The binder covered a patch of a plasmid stabilization system protein from Cyanophyceae: the acidic end of a helix, the partly hydrophobic loop after it, and nearby strands and loops. Every structure and outcome here was computed by a model, and none was measured in the laboratory.

The target sequence: MEVQFSKRAVRFLKKQDAKTADRIRQKILQLQSMLEVEGVIPFNELDIKKLKGQWDGYFRLRIGQIRVIFTVVAGEIEVLLIYDIDVRGSVYE

The starting binder, an antibody Fv numbered sequentially along each chain: VH: QVQLLESGAELARPGASVKLSCKASGYTFTSYWMQWVRQRPGQGLEWIGAINPRSGKARYSQKFKGKATLTADTSSSTASMQLSSLASEDSAVYYCARDFAKGGYWGQGTSVTVSS VL: DIQMTQSPSSLSASLGGKVTITCKANQDINVGLAWYQHKPGKGPRLLIYYADSLESGISSRFSGSGSGRDYSFSISNLEPEDAATYYCLQFSSGRWTFGGGTKLEIK

The two are predicted to dock like this:
């Protein structure tokens, strides 16, 4: 199973300090591993919610103040957006 | 285009075994769990179990432990289910289904008839 | 074990009408629920996944909602082709549980 990052998601990670970027990457790797092994999105093991409205078909992974917007398409995880709720405006909701 | 091609109808005597196959095409076979489901005449859908083709790990409904055995052959992209010690209550249509992320896909079903 | 209670077991409704079917889980399934249409001689057809996401190529006359333990499925503007048996499926734990099914007749 592959994880694909949008240009916007990559840009966000590059702006973070190494410790924060590593924490985000480790959680995404945990998502990848659990999804591959169990065949389902691990809602109970990770802090994940399904999104609605313009984000229908997408999910949000919460990592403290960080939000990861992703979907699963053709057996791949697509990370569309990563943001910090303390810095980001509400348009992403 | 994703396709799941199930093997042909089976006619068996009580106590016999049959092996059903499900050949996958149009996607990466090892990227998805394969599910098995049956429907007895006049009954609803029943989950039998699932197999991860990459690892060979299988899960079974408690009802079907000892009855069903799931395998996967990655070289032929084929999932198989063996049903053992067949009884009349095992007469049903059996489906394979790819576990979904998007675009759930099912075989057309294999009829198994168990009769004296 | 997760159990699914689907209601009603059968329905009869008129063309152009609307029907609603419900599924209740015995525990929180965290939107790990799908809705299927099943017609004799064919494999089941996925309509709704993750409680409210419409599958590609499926009419927007089909809809789903719910969270936690309680889920609903509706068909609006009923057509003759909607006559089928409908099932919910929970998949939240990697183990599947179907609801008992709802046979829909169009009259």

At the start, heavy-chain R54 and R59 formed salt bridges with target E36 and E38, while heavy-chain W33 lay against target V37 and E38. Light-chain Y50 rested on target I41, F43, K50 and F59, and light-chain D52 paired with that lysine. Each design was made from the best one so far, called the template.

## Design 1: heavy-chain 59

Heavy-chain R59D was predicted to impair binding severely. This CDR-H2 arginine had held target E38 through a salt bridge and a hydrogen bond to its backbone. The mutant could not be placed reliably, plausibly because aspartate set one negative charge against another. The starting binder remained the template.

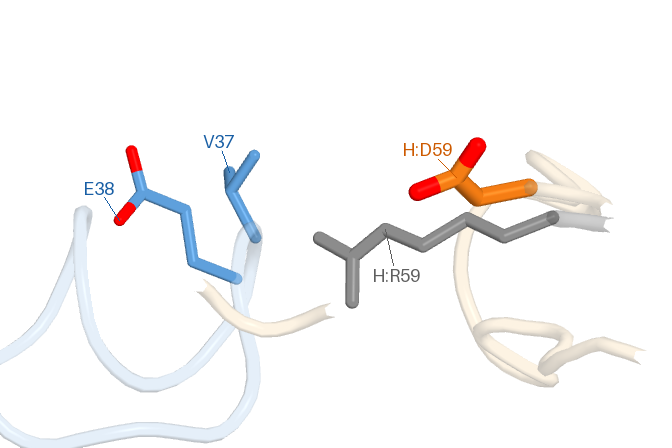
Heavy-chain R59D is shown with the old side chain in gray, the new one in orange, and target V37 and E38 in blue. The close-ups each come from a single predicted structure, whose polar contacts are dashed; the text goes by what most predictions agree on, which may be fewer bonds.

## Design 2: heavy-chain 33, light-chain 30 and 93

With heavy-chain W33F and light-chain N30S and S93R, predicted binding was improved. In CDR-H1, phenylalanine gave up tryptophan's hydrogen bond to the target V37 backbone and lay against target E36, E38 and G39. The CDR-L1 serine kept the contact with target F43 and added a hydrogen bond to N44. The CDR-L3 arginine also reached target N44, whereas the old serine had only grazed V40.

Elsewhere, heavy-chain F100 gained contact with target M1 and L35, while heavy-chain Y32 lost target G75. No single mutation could be credited, and all three entered the template.

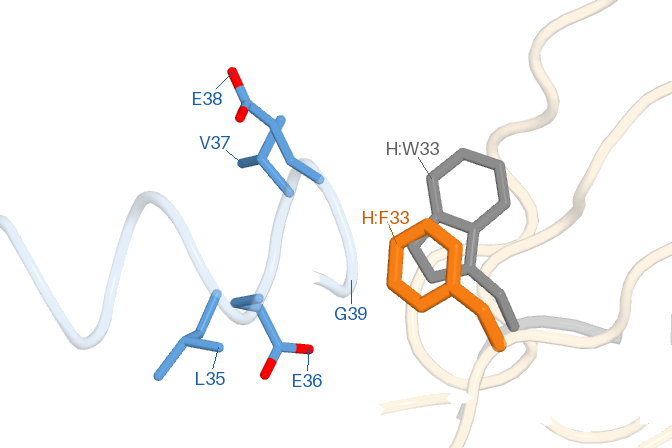
Heavy-chain W33F is shown beside target L35 through G39.

## Design 3: heavy-chain 32, 54 and 100

Heavy-chain Y32D, R54N and F100W greatly reduced predicted binding and were discarded. The tyrosine had hydrogen-bonded to the target A74 backbone, the arginine had paired with target E36, and the CDR-H3 phenylalanine had nestled among target M1, L35, G39 and V72. No dependable complex emerged. A lost charge pair or crowding by tryptophan could have contributed.

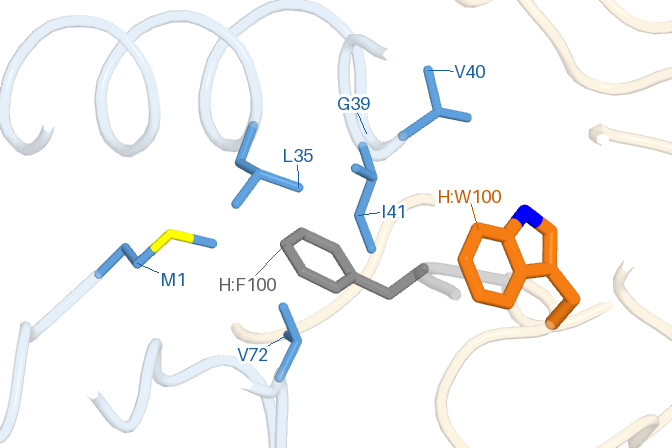
Heavy-chain F100W is overlaid on the template's pose near target M1, L35, G39 and V72.

## Design 4: heavy-chain 32, 33 and 100

Together, heavy-chain Y32F, F33G and F100R were predicted to impair binding badly, so the template stood. These mutations removed a hydroxyl near target A74, deleted the ring covering target E36, E38 and G39, and introduced a charge beside hydrophobic target L35 and V72. The last two seemed the likelier causes, though the new contacts were too uncertain to tell.

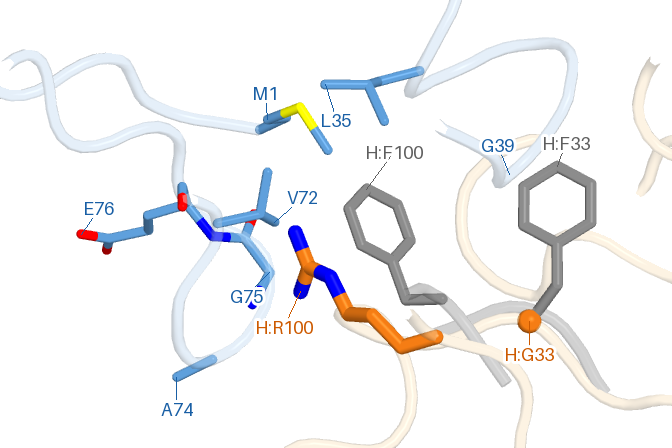
Heavy-chain F100R and F33G are laid onto the template's pose near target M1, L35, G39 and V72.

## Design 5: light-chain 94

Light-chain G94H sharply reduced predicted binding and was dropped. This CDR-L3 glycine had only brushed target E38 and V40, yet with histidine the model found no convincing arrangement. Perhaps the ring lacked room, or the loop needed a backbone shape that glycine adopts easily.

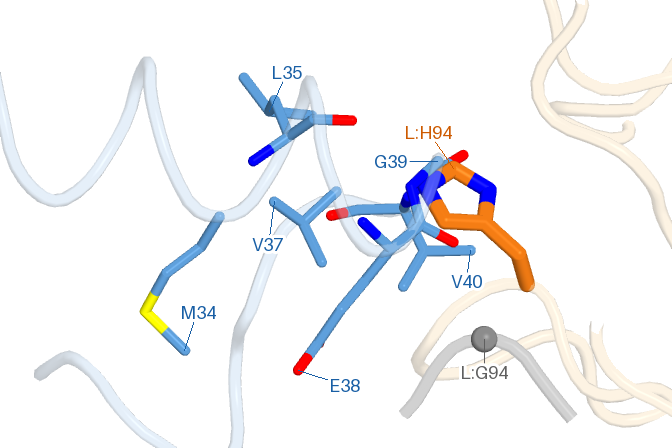
Light-chain G94H is superimposed on the template's pose beside target E38, G39 and V40.

## Design 6: heavy-chain 31

After heavy-chain S31T, predicted binding was much reduced, and serine stayed. It had sat in CDR-H1, just within reach of target A74 and G75. Threonine adds only a methyl group, but the binder's placement became uncertain. The faint original contacts did not explain so large an effect.

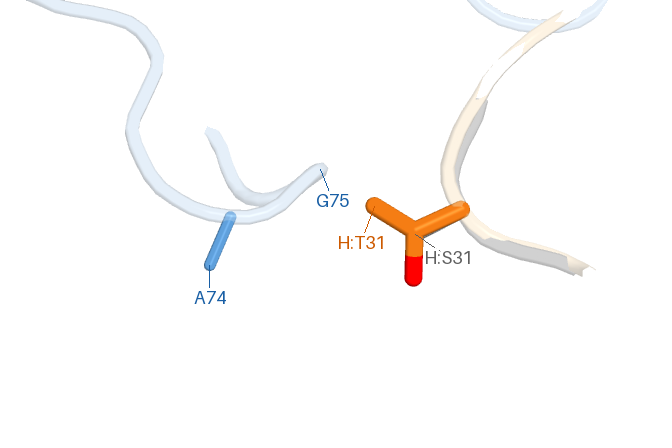
Heavy-chain S31T is overlaid on the template's pose next to target A74 and G75.

## Design 7: light-chain 30

Light-chain S30N, a return to the starting residue, was predicted to impair binding greatly. Serine had touched target F43 and hydrogen-bonded to N44, whereas asparagine yielded no trustworthy complex. This reversal isolated one mutation from design 2 and suggested that the shorter side chain fitted better in this template, which kept it.

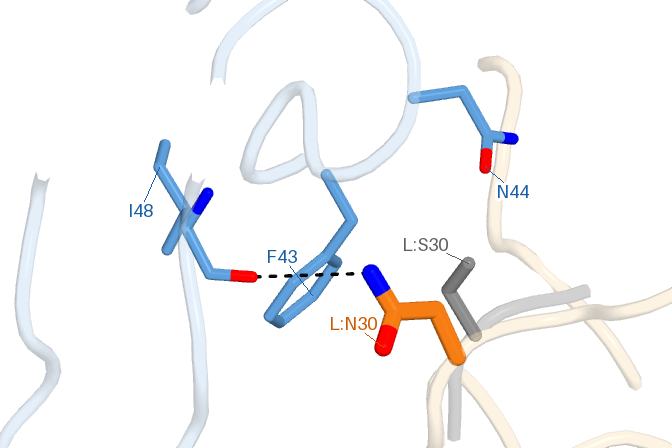
Light-chain S30N is shown with target F43, N44 and I48.

## Design 8: heavy-chain 32

Heavy-chain Y32N improved predicted binding and joined the template. Tyrosine had leaned on target A74 and hydrogen-bonded to its backbone, while asparagine made no persistent contact with the target. The contacts therefore did not explain the gain, although they showed that the tyrosine's interactions were dispensable.

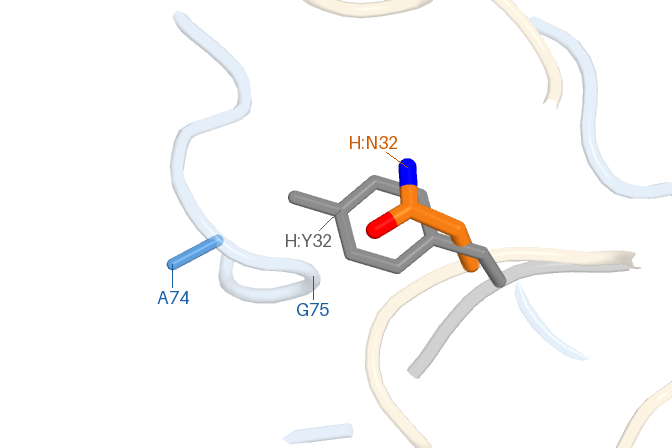
Heavy-chain Y32N appears beside target A74 and G75.

## Design 9: heavy-chain 52

With heavy-chain N52G, predicted binding fell steeply. This CDR-H2 asparagine had hydrogen-bonded to both the backbone and the side chain of target E36. Glycine has no side chain to do either and also loosens loops, which may be why the binder found no reliable position. Asparagine was retained.

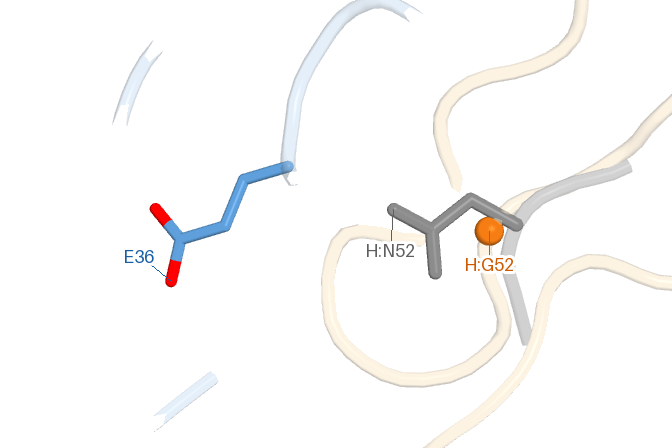
Heavy-chain N52G is shown next to target E36.

## Design 10: heavy-chain 33 and 59, light-chain 91

Heavy-chain F33K and R59K with light-chain F91L were predicted to impair binding severely, and none was kept. Heavy-chain F33 had covered target E38 and G39, heavy-chain R59 had hydrogen-bonded to the backbone of target V37 and E38, and light-chain F91 had skimmed target V40.

The new interface was unresolved. Lysine might seem suited to an acidic helix, but it offers neither a flat ring nor arginine's spread of hydrogen-bond donors, so shape may have mattered as well as charge.

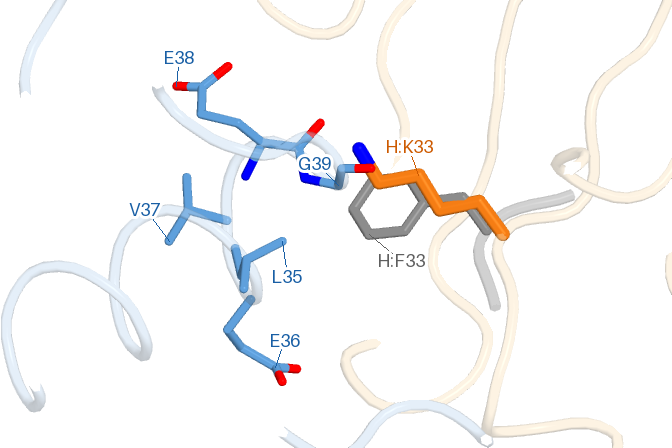
Heavy-chain F33K is laid onto the template's pose along target L35 through G39.

## Design 11: heavy-chain 31

Heavy-chain S31I greatly reduced predicted binding and was set aside. Isoleucine made fuller contact with target A74 than serine had, but heavy-chain N52 lost its hydrogen bond to the target E36 side chain. Both isoleucine and threonine branch close to the backbone, so bulk there may have disturbed the seating of the heavy-chain loops.

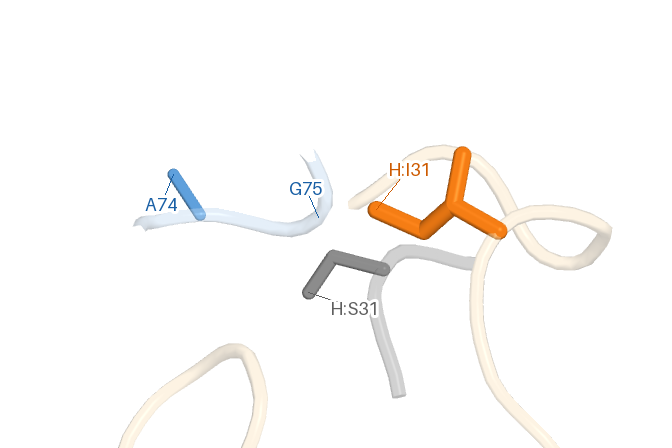
Heavy-chain S31I is shown with target A74 and G75.

## Design 12: light-chain 50, 93 and 94

Light-chain Y50L, R93K and G94D left predicted binding far weaker, and the template was unchanged. The CDR-L2 tyrosine had rested on target F43, K50 and F59, the arginine by now paired with target E45, and the glycine lay near target E38. The mutant could not be docked with confidence. Losing the ring was one possible cause, and placing an acid near a glutamate was another.

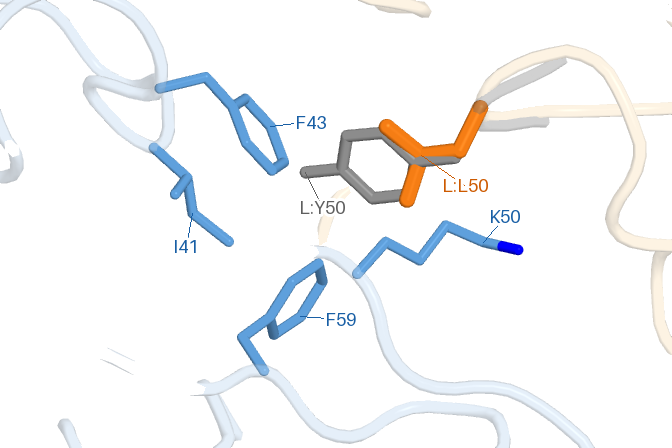
Light-chain Y50L is overlaid on the template's pose among target I41, F43, K50 and F59.

## Design 13: light-chain 50

On its own, light-chain Y50H was predicted to impair binding heavily, so tyrosine remained. Its contacts with target F43, K50 and F59 gave way to an ill-defined complex. Histidine is aromatic but smaller and more polar, and probably made a poorer cover for two phenylalanines and the hydrocarbon stem of a lysine.

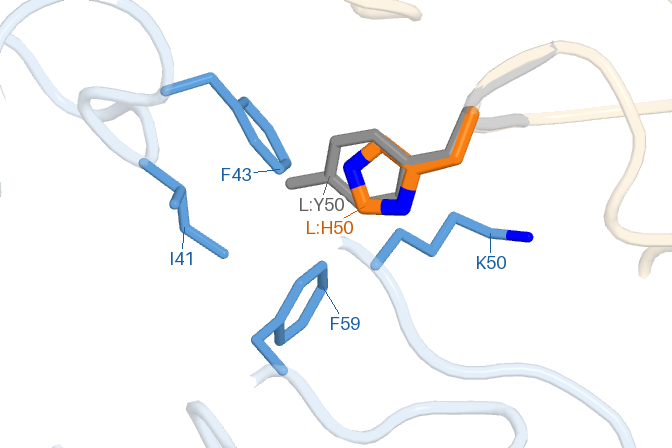
Light-chain Y50H is superimposed on the template's pose with target I41, F43, K50 and F59.

## Design 14: heavy-chain 54, light-chain 53 and 93

With heavy-chain R54K and light-chain S53D and R93K, predicted binding was reduced. The CDR-L2 serine had hydrogen-bonded to target K50 and D56; aspartate formed a salt bridge with the first but sat near the like charge of the second. Neither lysine preserved its arginine's salt bridge, to target E36 or E45, and heavy-chain N52 lost a hydrogen bond to target E36. The costs apparently outweighed the new charge pair, and the mutations were dropped.

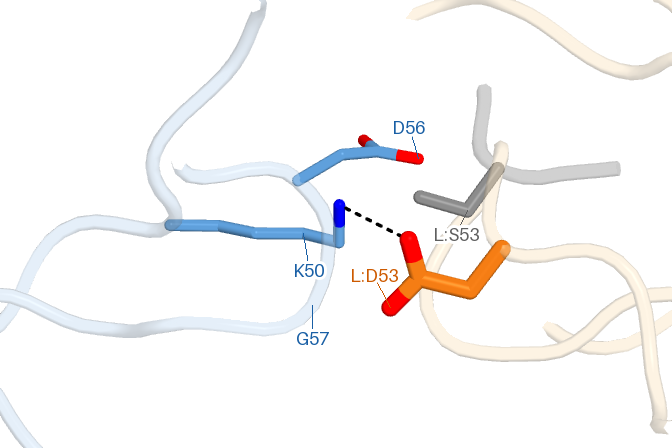
Light-chain S53D appears beside target K50, D56 and G57.

## Design 15: heavy-chain 53, light-chain 92 and 95

Heavy-chain P53T with light-chain S92E and R95P was predicted to improve binding greatly, and all three were kept. Where the CDR-L3 serine had hardly reached target N44, glutamate hydrogen-bonded to the backbone of target F43 and N44 and lay against F43. A carboxylate is a good acceptor for a loop's exposed backbone NH groups.

The other two positions had no lasting target contact before or after, but removing one proline and adding another could have reshaped their loops. The binder shifted: heavy-chain F33 gained target E36 and V37, and the light-chain D28 backbone bonded to target N44. Light-chain S30 and S53 lost hydrogen bonds to target N44 and D56, respectively. The gain could not be assigned to one mutation.

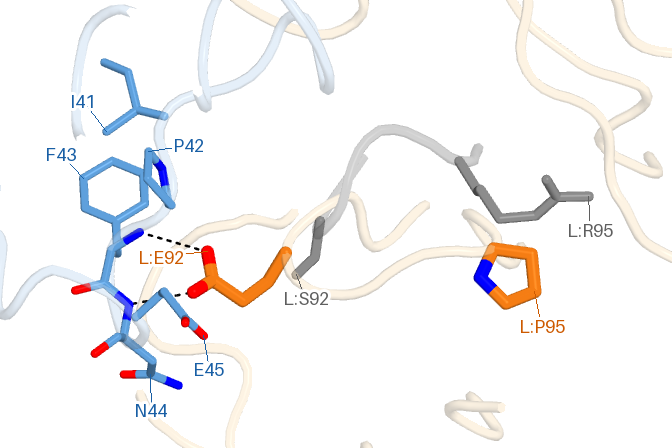
Light-chain S92E and R95P are shown with target I41 through E45.

## What the predictions favored

Design 15 was the best overall, with predicted binding much improved over the start. It carried heavy-chain Y32N, W33F and P53T, and light-chain N30S, S92E, S93R and R95P.

Its sequence: VH: QVQLLESGAELARPGASVKLSCKASGYTFTSNFMQWVRQRPGQGLEWIGAINTRSGKARYSQKFKGKATLTADTSSSTASMQLSSLASEDSAVYYCARDFAKGGYWGQGTSVTVSS VL: DIQMTQSPSSLSASLGGKVTITCKANQDISVGLAWYQHKPGKGPRLLIYYADSLESGISSRFSGSGSGRDYSFSISNLEPEDAATYYCLQFERGPWTFGGGTKLEIK

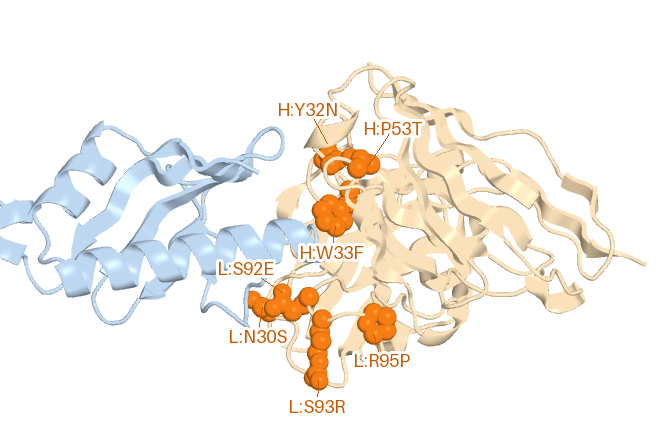
The whole final complex is shown with the target in pale blue, the binder in pale orange, and side chains that differ from the start as orange spheres.

At the target's acidic helix end, E36 to E38, the predictions favored a ring at heavy-chain 33, a hydrogen-bonding asparagine at heavy-chain 52, and arginines at heavy-chain 54 and 59. Over target F43, K50 and F59 they favored light-chain Y50, with light-chain D52 pairing with target K50 and K52. Along the intervening loop, the best design placed light-chain F91 and W96 against target V40, a small serine at light-chain 30, and an acceptor, light-chain E92, against the backbone of target F43 and N44.

The predictions argued against an acid at heavy-chain 59, glycine at heavy-chain 52, branched side chains at heavy-chain 31, and histidine at light-chain 50 or 94. Replacing heavy-chain F100 or swapping interface arginines for lysines also fared poorly, though only combinations were tried. Near target A74 they favored the modest heavy-chain S31 and N32 over larger residues that made more contact.